# Mutating a minibinder against ST13

The target is the ST13 protein from Enterobacteriaceae.

Target sequence: MKMKKIILSIILISNSCYASDCFEITGKAYNIDPLILKAIAWNESKNKNGIKSKINKNGTYDIGIMQINSSHLDLLSKFNISEDDLLNDACINISVAGYILASNIKSRGNTWDAVGAYNAGYFNTPNAVELRRQYAMKIYKTYTKLKNNEQIID

Starting binder: EDEPDPNETEEEKKERILSHHVTYSEDEREVYDVDNLTPKEYVLYEGRFEDEDEVLKLLIEYFRSQ

The two are predicted to dock like this:
Amino acid sequence: MKMKKIILSIILISNSCYASDCFEITGKAYNIDPLILKAIAWNESKNKNGIKSKINKNGTYDIGIMQINSSHLDLLSKFNISEDDLLNDACINISVAGYILASNIKSRGNTWDAVGAYNAGYFNTPNAVELRRQYAMKIYKTYTKLKNNEQIID
Amino acid sequence: EDEPDPNETEEEKKERILSHHVTYSEDEREVYDVDNLTPKEYVLYEGRFEDEDEVLKLLIEYFRSQ
Repeated sequence: MKMKKIILSIILISNSCYASDCFEITGKAYNIDPLILKAIAWNESKNKNGIKSKINKNGTYDIGIMQINSSHLDLLSKFNISEDDLLNDACINISVAGYILASNIKSRGNTWDAVGAYNAGYFNTPNAVELRRQYAMKIYKTYTKLKNNEQIID
Repeated sequence: EDEPDPNETEEEKKERILSHHVTYSEDEREVYDVDNLTPKEYVLYEGRFEDEDEVLKLLIEYFRSQ
């Protein structure tokens, strides 16, 4: 009886470590602070897996914990990543978000401008520039709360 | 490193914040007790890849193997 309880405790510890590693592994792999990825997940979905947005004005929609836009699906199919993977596998979804953000950092040369582009893309219109800045500031605020172990309040 | 100008405007504050570059810090990562990592997973975990496409392939392979 008591030996089975000890084994269950070990399994729970392993599962907890594994579940927390998606952001850490992705962040390490892309040289991105995992707390930025966590801040995006909170702002996009409140850390909820298995959600789709309503249809956007351009006919696209956003998928899963990081709200990956459906315009990426053609490219992602080349990596054997399906829409169902993005919807139901949080770690695959987070990996794709890391990929997008890393690609933005490479092209923008700056973390927070790249974070803004995650939401608003790269158009250089004044509206797009302002939307990128607004999104980046929203993620930055959540990021600083996470970094300081502060409670996130809606 | 220097403290911000106490007279900075809100727009100057945004520019200061948004110009800051943030990278991964091993001192701030959560500890993951990884047992049986393959050599490929070990290289990925060290963050040595510069090719975003290759990193994505390796991440997907790793997470599907779990």

All structures and binding outcomes here are computer predictions, not measurements.

## L to N at position 56

The predicted verdict on L to N at position 56 is weaker binding, so the starting design remains the current lead. The leucine, in binder helix 3, nestles among target F79, I81, S95, V96 and Y99. The mutant cannot be placed reliably, plausibly because polar asparagine suits this greasy patch poorly.

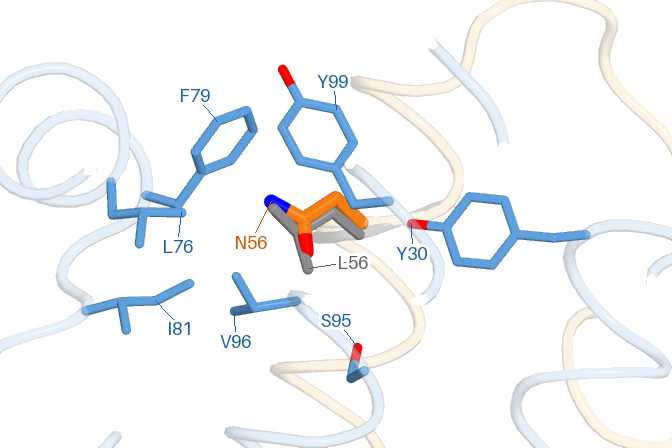
L to N at position 56 (old side chain gray, new orange), with target F79, I81, V96 and Y99 in blue. Dashes in these pictures mark polar contacts in a single prediction; the discussion ignores those that don't recur across predictions.

## L to Q at position 59, Q to F at position 66

In summary, this pair leaves predicted binding level and is dropped. Glutamine 59 trades most of leucine's packing, including target I25, A29 and Y30, for a hydrogen bond to T26. Phenylalanine 66 newly reaches target Y18, so gains may offset losses.

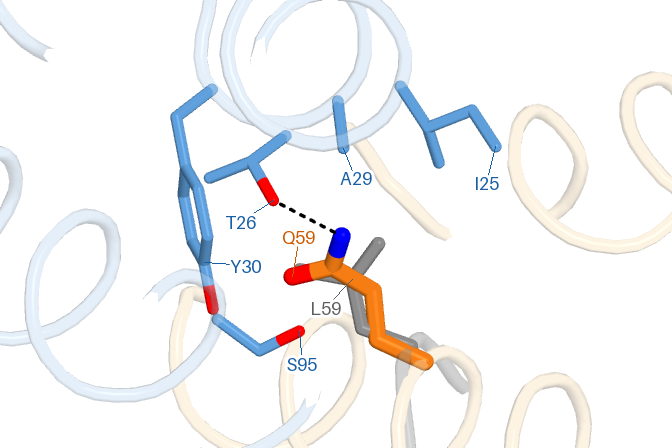
L to Q at position 59, with target I25, T26 and Y30.

## K to Q at position 14, I to M at position 17

Once these helix 1 mutations are introduced, the modelled interaction stays about as strong, and the lead stands. Both positions still touch target M137, and 17 keeps Y140, suggesting some latitude in side chain.

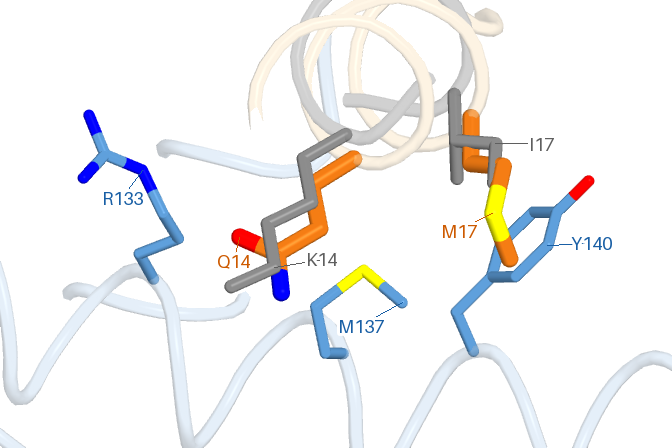
K to Q at position 14 and I to M at 17, with target M137 and Y140.

## Y to K at position 62

Predicted binding after this mutation looks unchanged, and tyrosine stays. The binder shifts, but lysine still rests against target I25, its long carbon stem perhaps substituting for the ring.

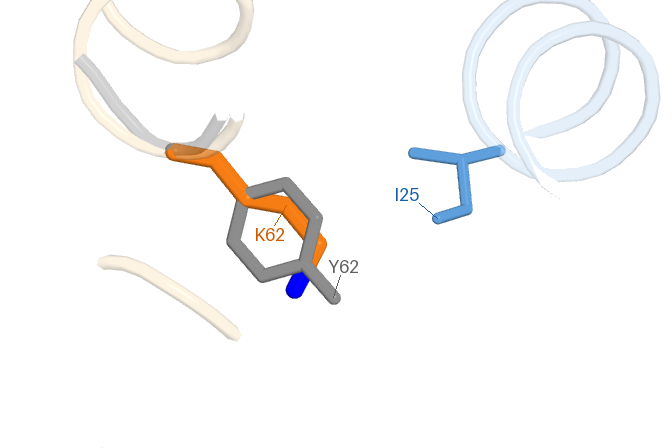
Y to K at position 62, with target I25.

## L to Y at position 18

Tyrosine here seems to leave predicted affinity intact and is not kept. Like leucine, it lies against target R133, A136 and M137. Packing with target W112 gives way to a backbone hydrogen bond, and tyrosine also bonds to R133's backbone.

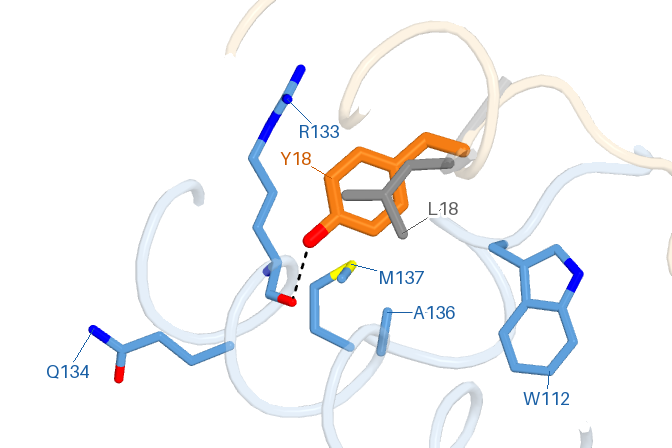
L to Y at position 18, with target W112, R133 and M137.

## F to L at position 49

The computed verdict on this helix 2 mutation is steady binding, so the lead holds. Neither residue makes a lasting target contact, which probably explains the indifference.

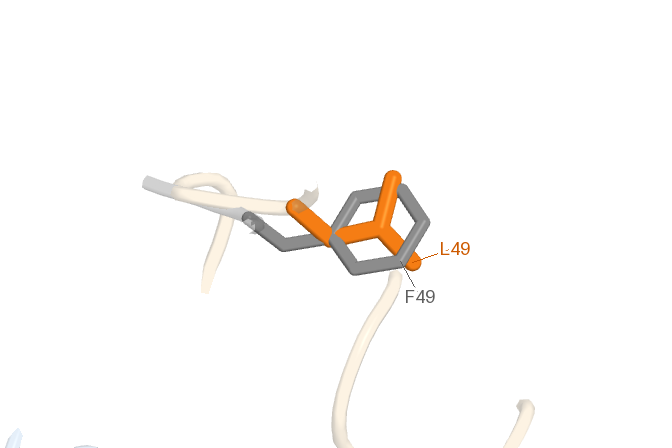
F to L at position 49, with no target residue near enough to draw.

## D to F at position 53

Overall, this mutation barely moves predicted binding and is set aside. Aspartate touches target F79 and hydrogen-bonds to Y99; phenylalanine packs against both, plus L75. The binder also sits differently, so this is more than a local exchange.

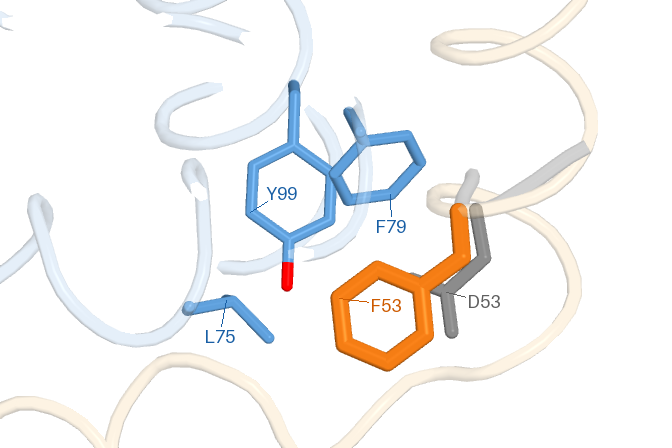
D to F at position 53, with target L75, F79 and Y99.

## L to Q at position 18, I to K at position 60

Once these mutations are made, the predicted interaction weakens, and both are discarded. Leucine 18 lay against target W112, R133, A136 and M137, and isoleucine 60 against I81 and I92. No dependable arrangement emerges for the mutant. Losing hydrophobic packing is a likely cause, but either site could be responsible.

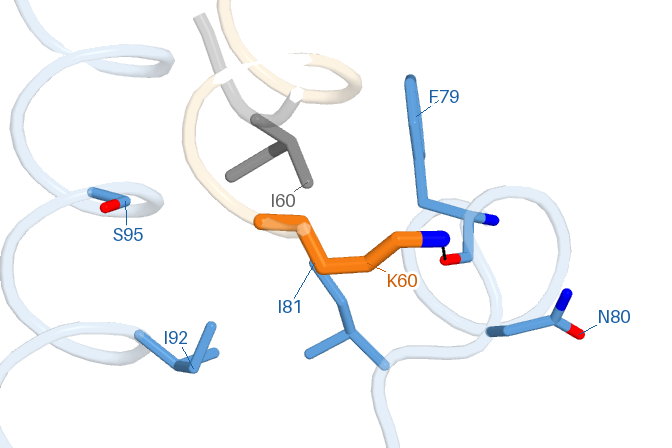
I to K at position 60, with target I81 and I92.

## L to F at position 44, E to D at position 52

Modelled binding after this pair appears unchanged, and neither is retained. Phenylalanine 44 firms up a marginal contact with target A29. The shorter acid at 52 loses target A102 and S103 but keeps Y30, Y99 and the K106 salt bridge, which may be enough.

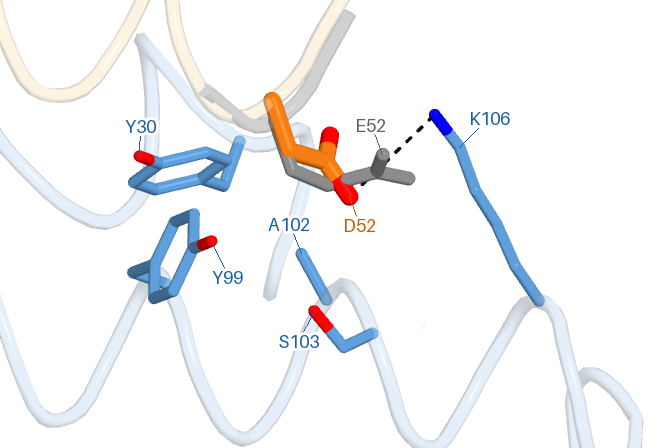
E to D at position 52, with target Y30, Y99 and K106.

## E to M at position 46, E to L at position 50

Together these mutations seem to enhance predicted affinity, and the mutant becomes the current lead. Contacts do not explain the gain. Position 46 has no stable partner before or after, and 50 merely loses a glancing touch with target K106.

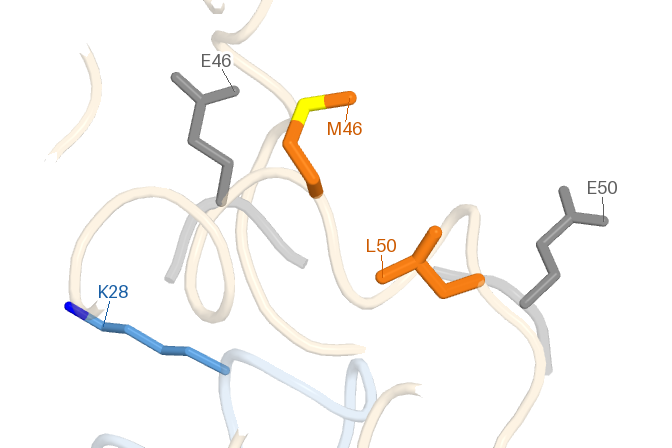
E to M at position 46 and E to L at 50, with target K28.

## I to R at position 17, F to M at position 63

The verdict on this pair is little predicted change, so the lead remains. Arginine 17 gives up target M137 and Y140, while methionine 63 keeps C22 and C91 but loses I25. The binder shifts and sheds further helix 1 contacts; why this costs so little is unclear.

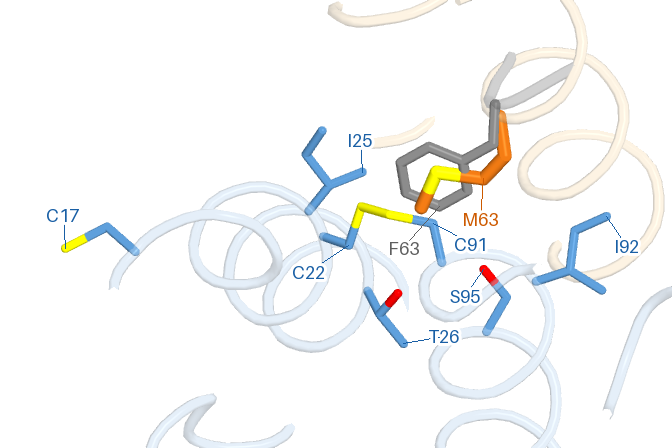
F to M at position 63, with target C22, I25 and C91.

## Y to R at position 24, D to E at position 27

Predicted binding moves upward with these loop mutations, and both are carried forward. Arginine 24 retains tyrosine's packing against target K28, N31 and I32, loses D33 and P34, and hydrogen-bonds to K28's backbone. Binder L44 also settles against target A29. Position 27 makes no lasting contact either way, so arginine is the likelier contributor, though it is not tested alone.

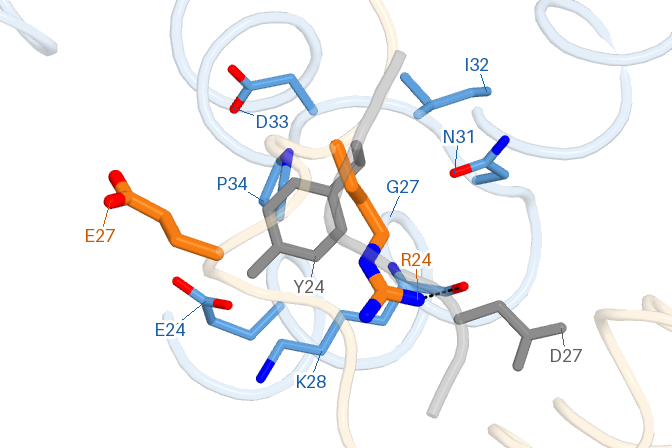
Y to R at position 24 and D to E at 27, with target K28, N31 and I32.

## L to F at position 18

Once phenylalanine is introduced, predicted binding persists much as before, and leucine stays. The ring keeps target W112, A136 and M137 but loses R133. As with tyrosine, the site apparently accepts an aromatic residue without rewarding it.

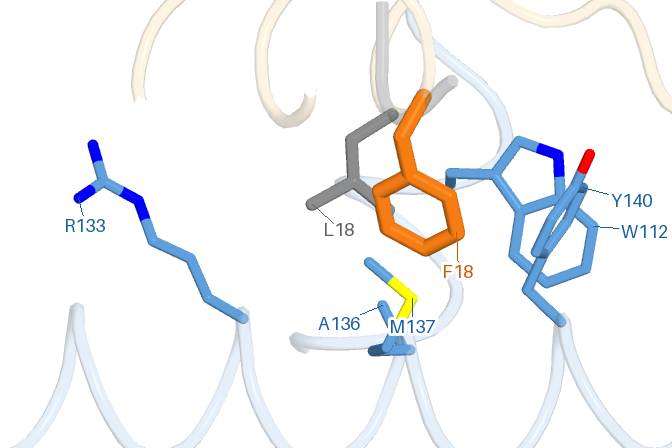
L to F at position 18, with target W112, A136 and M137.

## H to E at position 20

Predicted binding after this mutation looks improved, giving a new lead. Histidine's backbone hydrogen bond with target W112 disappears, and glutamate only grazes N110, T111, W112 and Y140. The benefit may come from its neighbors resettling: binder L18 gains a backbone bond with target W112, and binder V22 gains target I105 and a bond to N110. Against that, binder L18 loses some packing and S19 a hydrogen bond.

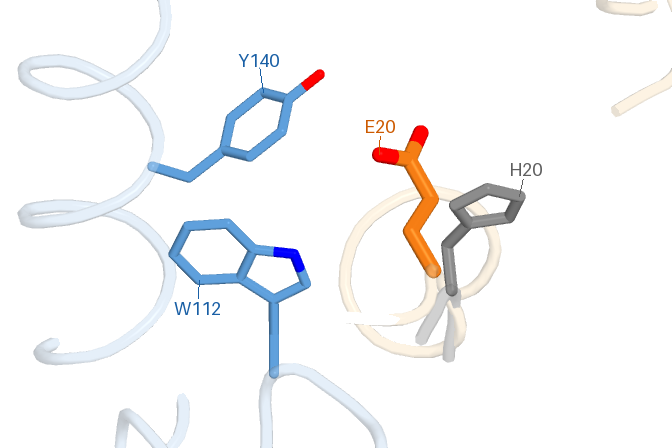
H to E at position 20, with target W112 and Y140.

## E to Y at position 15, Q to S at position 66

This pair diminishes predicted affinity sharply and is rejected. Tyrosine 15 exchanges a salt bridge with target R133 for packing against W112 and A136. The binder shifts, its K14 losing target M137 and its I17 losing both M137 and Y140. Position 66 has no stable contact in either form, so suspicion falls on 15.

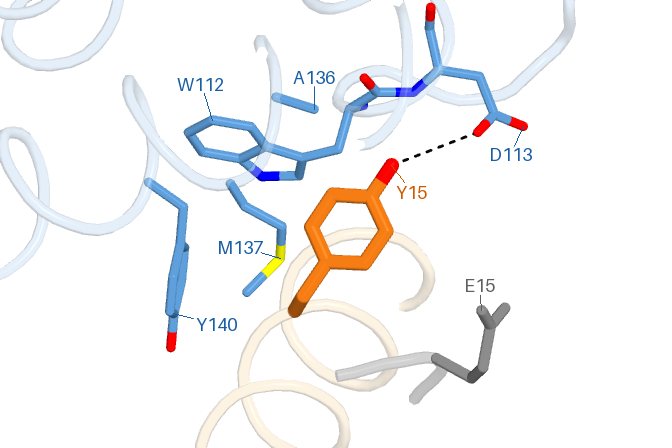
E to Y at position 15, the old binder overlaid on the new pose, with target W112 and A136.

## K to R at position 14, R to Y at position 24

The predicted verdict on this pair is much weaker binding, and the lead holds. Arginine 14 keeps target M137 and gains a salt bridge to E130, but crowds positively charged R133. Tyrosine 24 loses the backbone hydrogen bonds that arginine makes with target N31 in the current lead. Repulsion, lost bonds or both could be responsible.

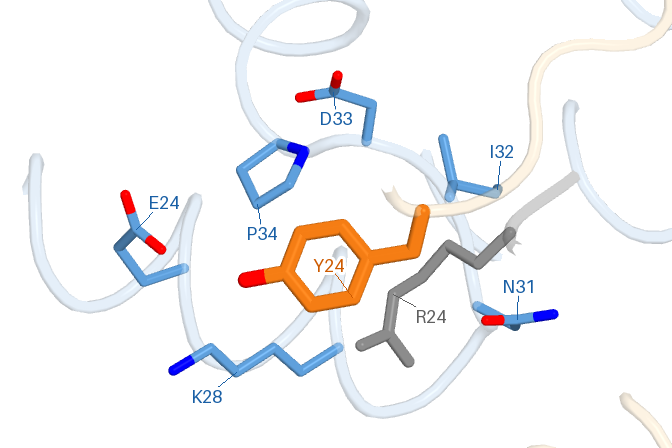
R to Y at position 24, with target K28, N31 and P34.

## E to Q at position 15

On balance, this mutation moves predicted binding neither way and is not adopted. Glutamine loses the salt bridge and only brushes target R133. The bridge therefore seems dispensable, and its loss alone is unlikely to explain the tyrosine 15 mutant's steep decline.

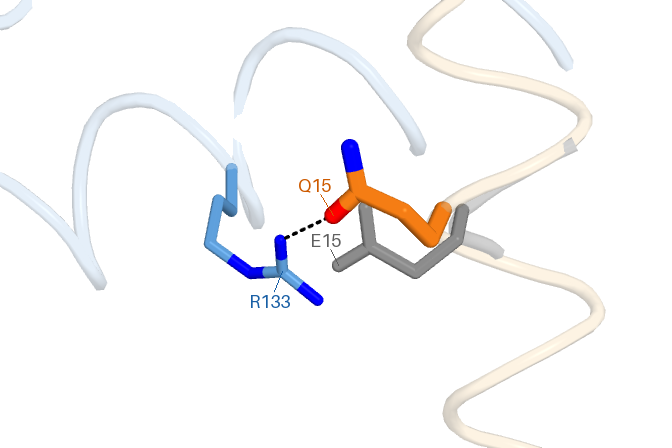
E to Q at position 15, with target R133.

## E to H at position 20, H to L at position 21

Once both mutations are in, the modelled interaction weakens, and the lead stands. Histidine 20 now packs against and hydrogen-bonds to target Y140, while position 21 still touches N110. The decline fits glutamate's earlier advantage, although leucine may contribute. An added hydrogen bond guarantees nothing.

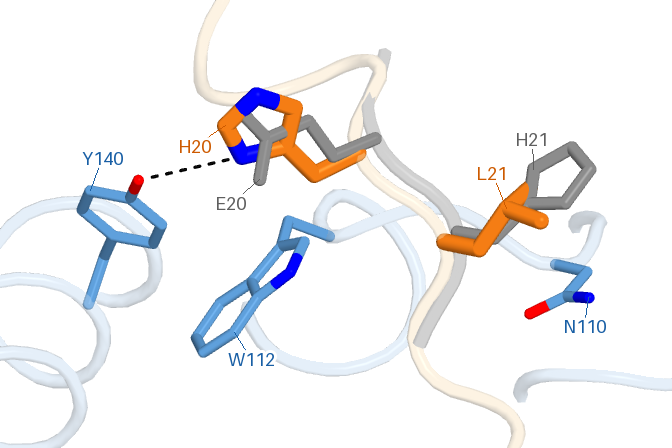
E to H at position 20 and H to L at 21, with target N110, W112 and Y140.

## R to Y at position 29

Computed binding after this mutation appears unchanged, so arginine stays. Tyrosine preserves the hydrogen bond to target N31 and adds packing there, perhaps offset by binder R24 losing a bond to that same residue.

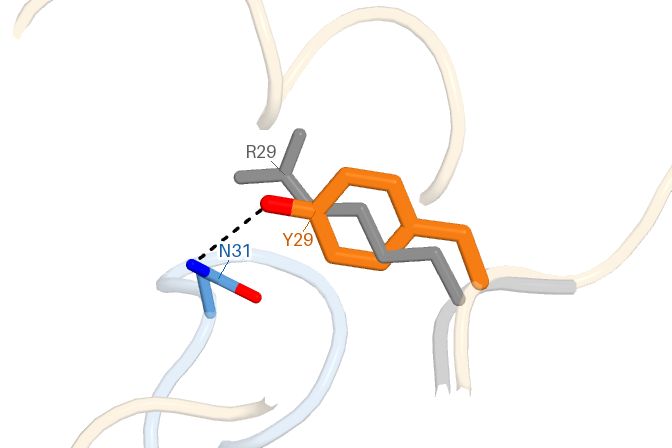
R to Y at position 29, with target N31.

## The final design and what the target favors

The best design is predicted to bind far better than the start. It carries H to E at position 20, Y to R at 24, D to E at 27, E to M at 46 and E to L at 50.

Final binder: EDEPDPNETEEEKKERILSEHVTRSEEEREVYDVDNLTPKEYVLYMGRFLDEDEVLKLLIEYFRSQ

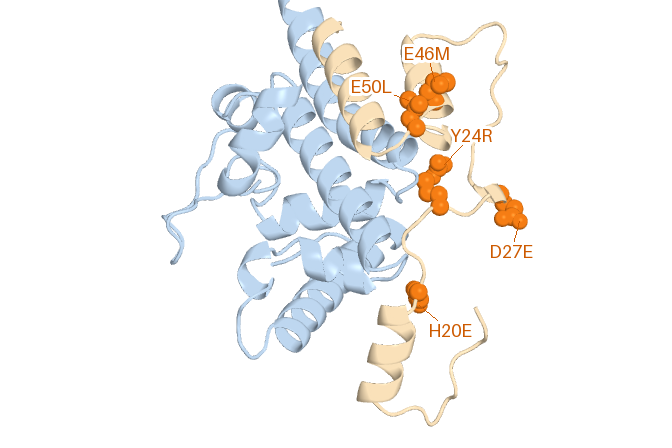
The final complex, with the target pale blue, the binder pale orange and mutated side chains as orange spheres.

The predictions favor a hydrophobic face on binder helix 3, where V55, L56, L59, I60 and F63 cover the target surface around I25, Y30, F79, I92 and Y99. Leucine 56 has the clearest support. At the edges, binder E52 and R64 form salt bridges with target K106 and D85.

In helix 1, they favor a sizeable hydrophobic or aromatic residue at 18, against target M137, and accept glutamate or glutamine at 15. In the following loop, they favor glutamate at 20 and probably arginine at 24, beside target N31, while binder V22 packs against target I36, I105 and W112. They also prefer methionine 46 and leucine 50, as a pair, to two glutamates.

They argue against asparagine at 56 and, less certainly because the mutations come in pairs, against glutamine 18 with lysine 60, tyrosine at 15, and arginine at 14 near target R133.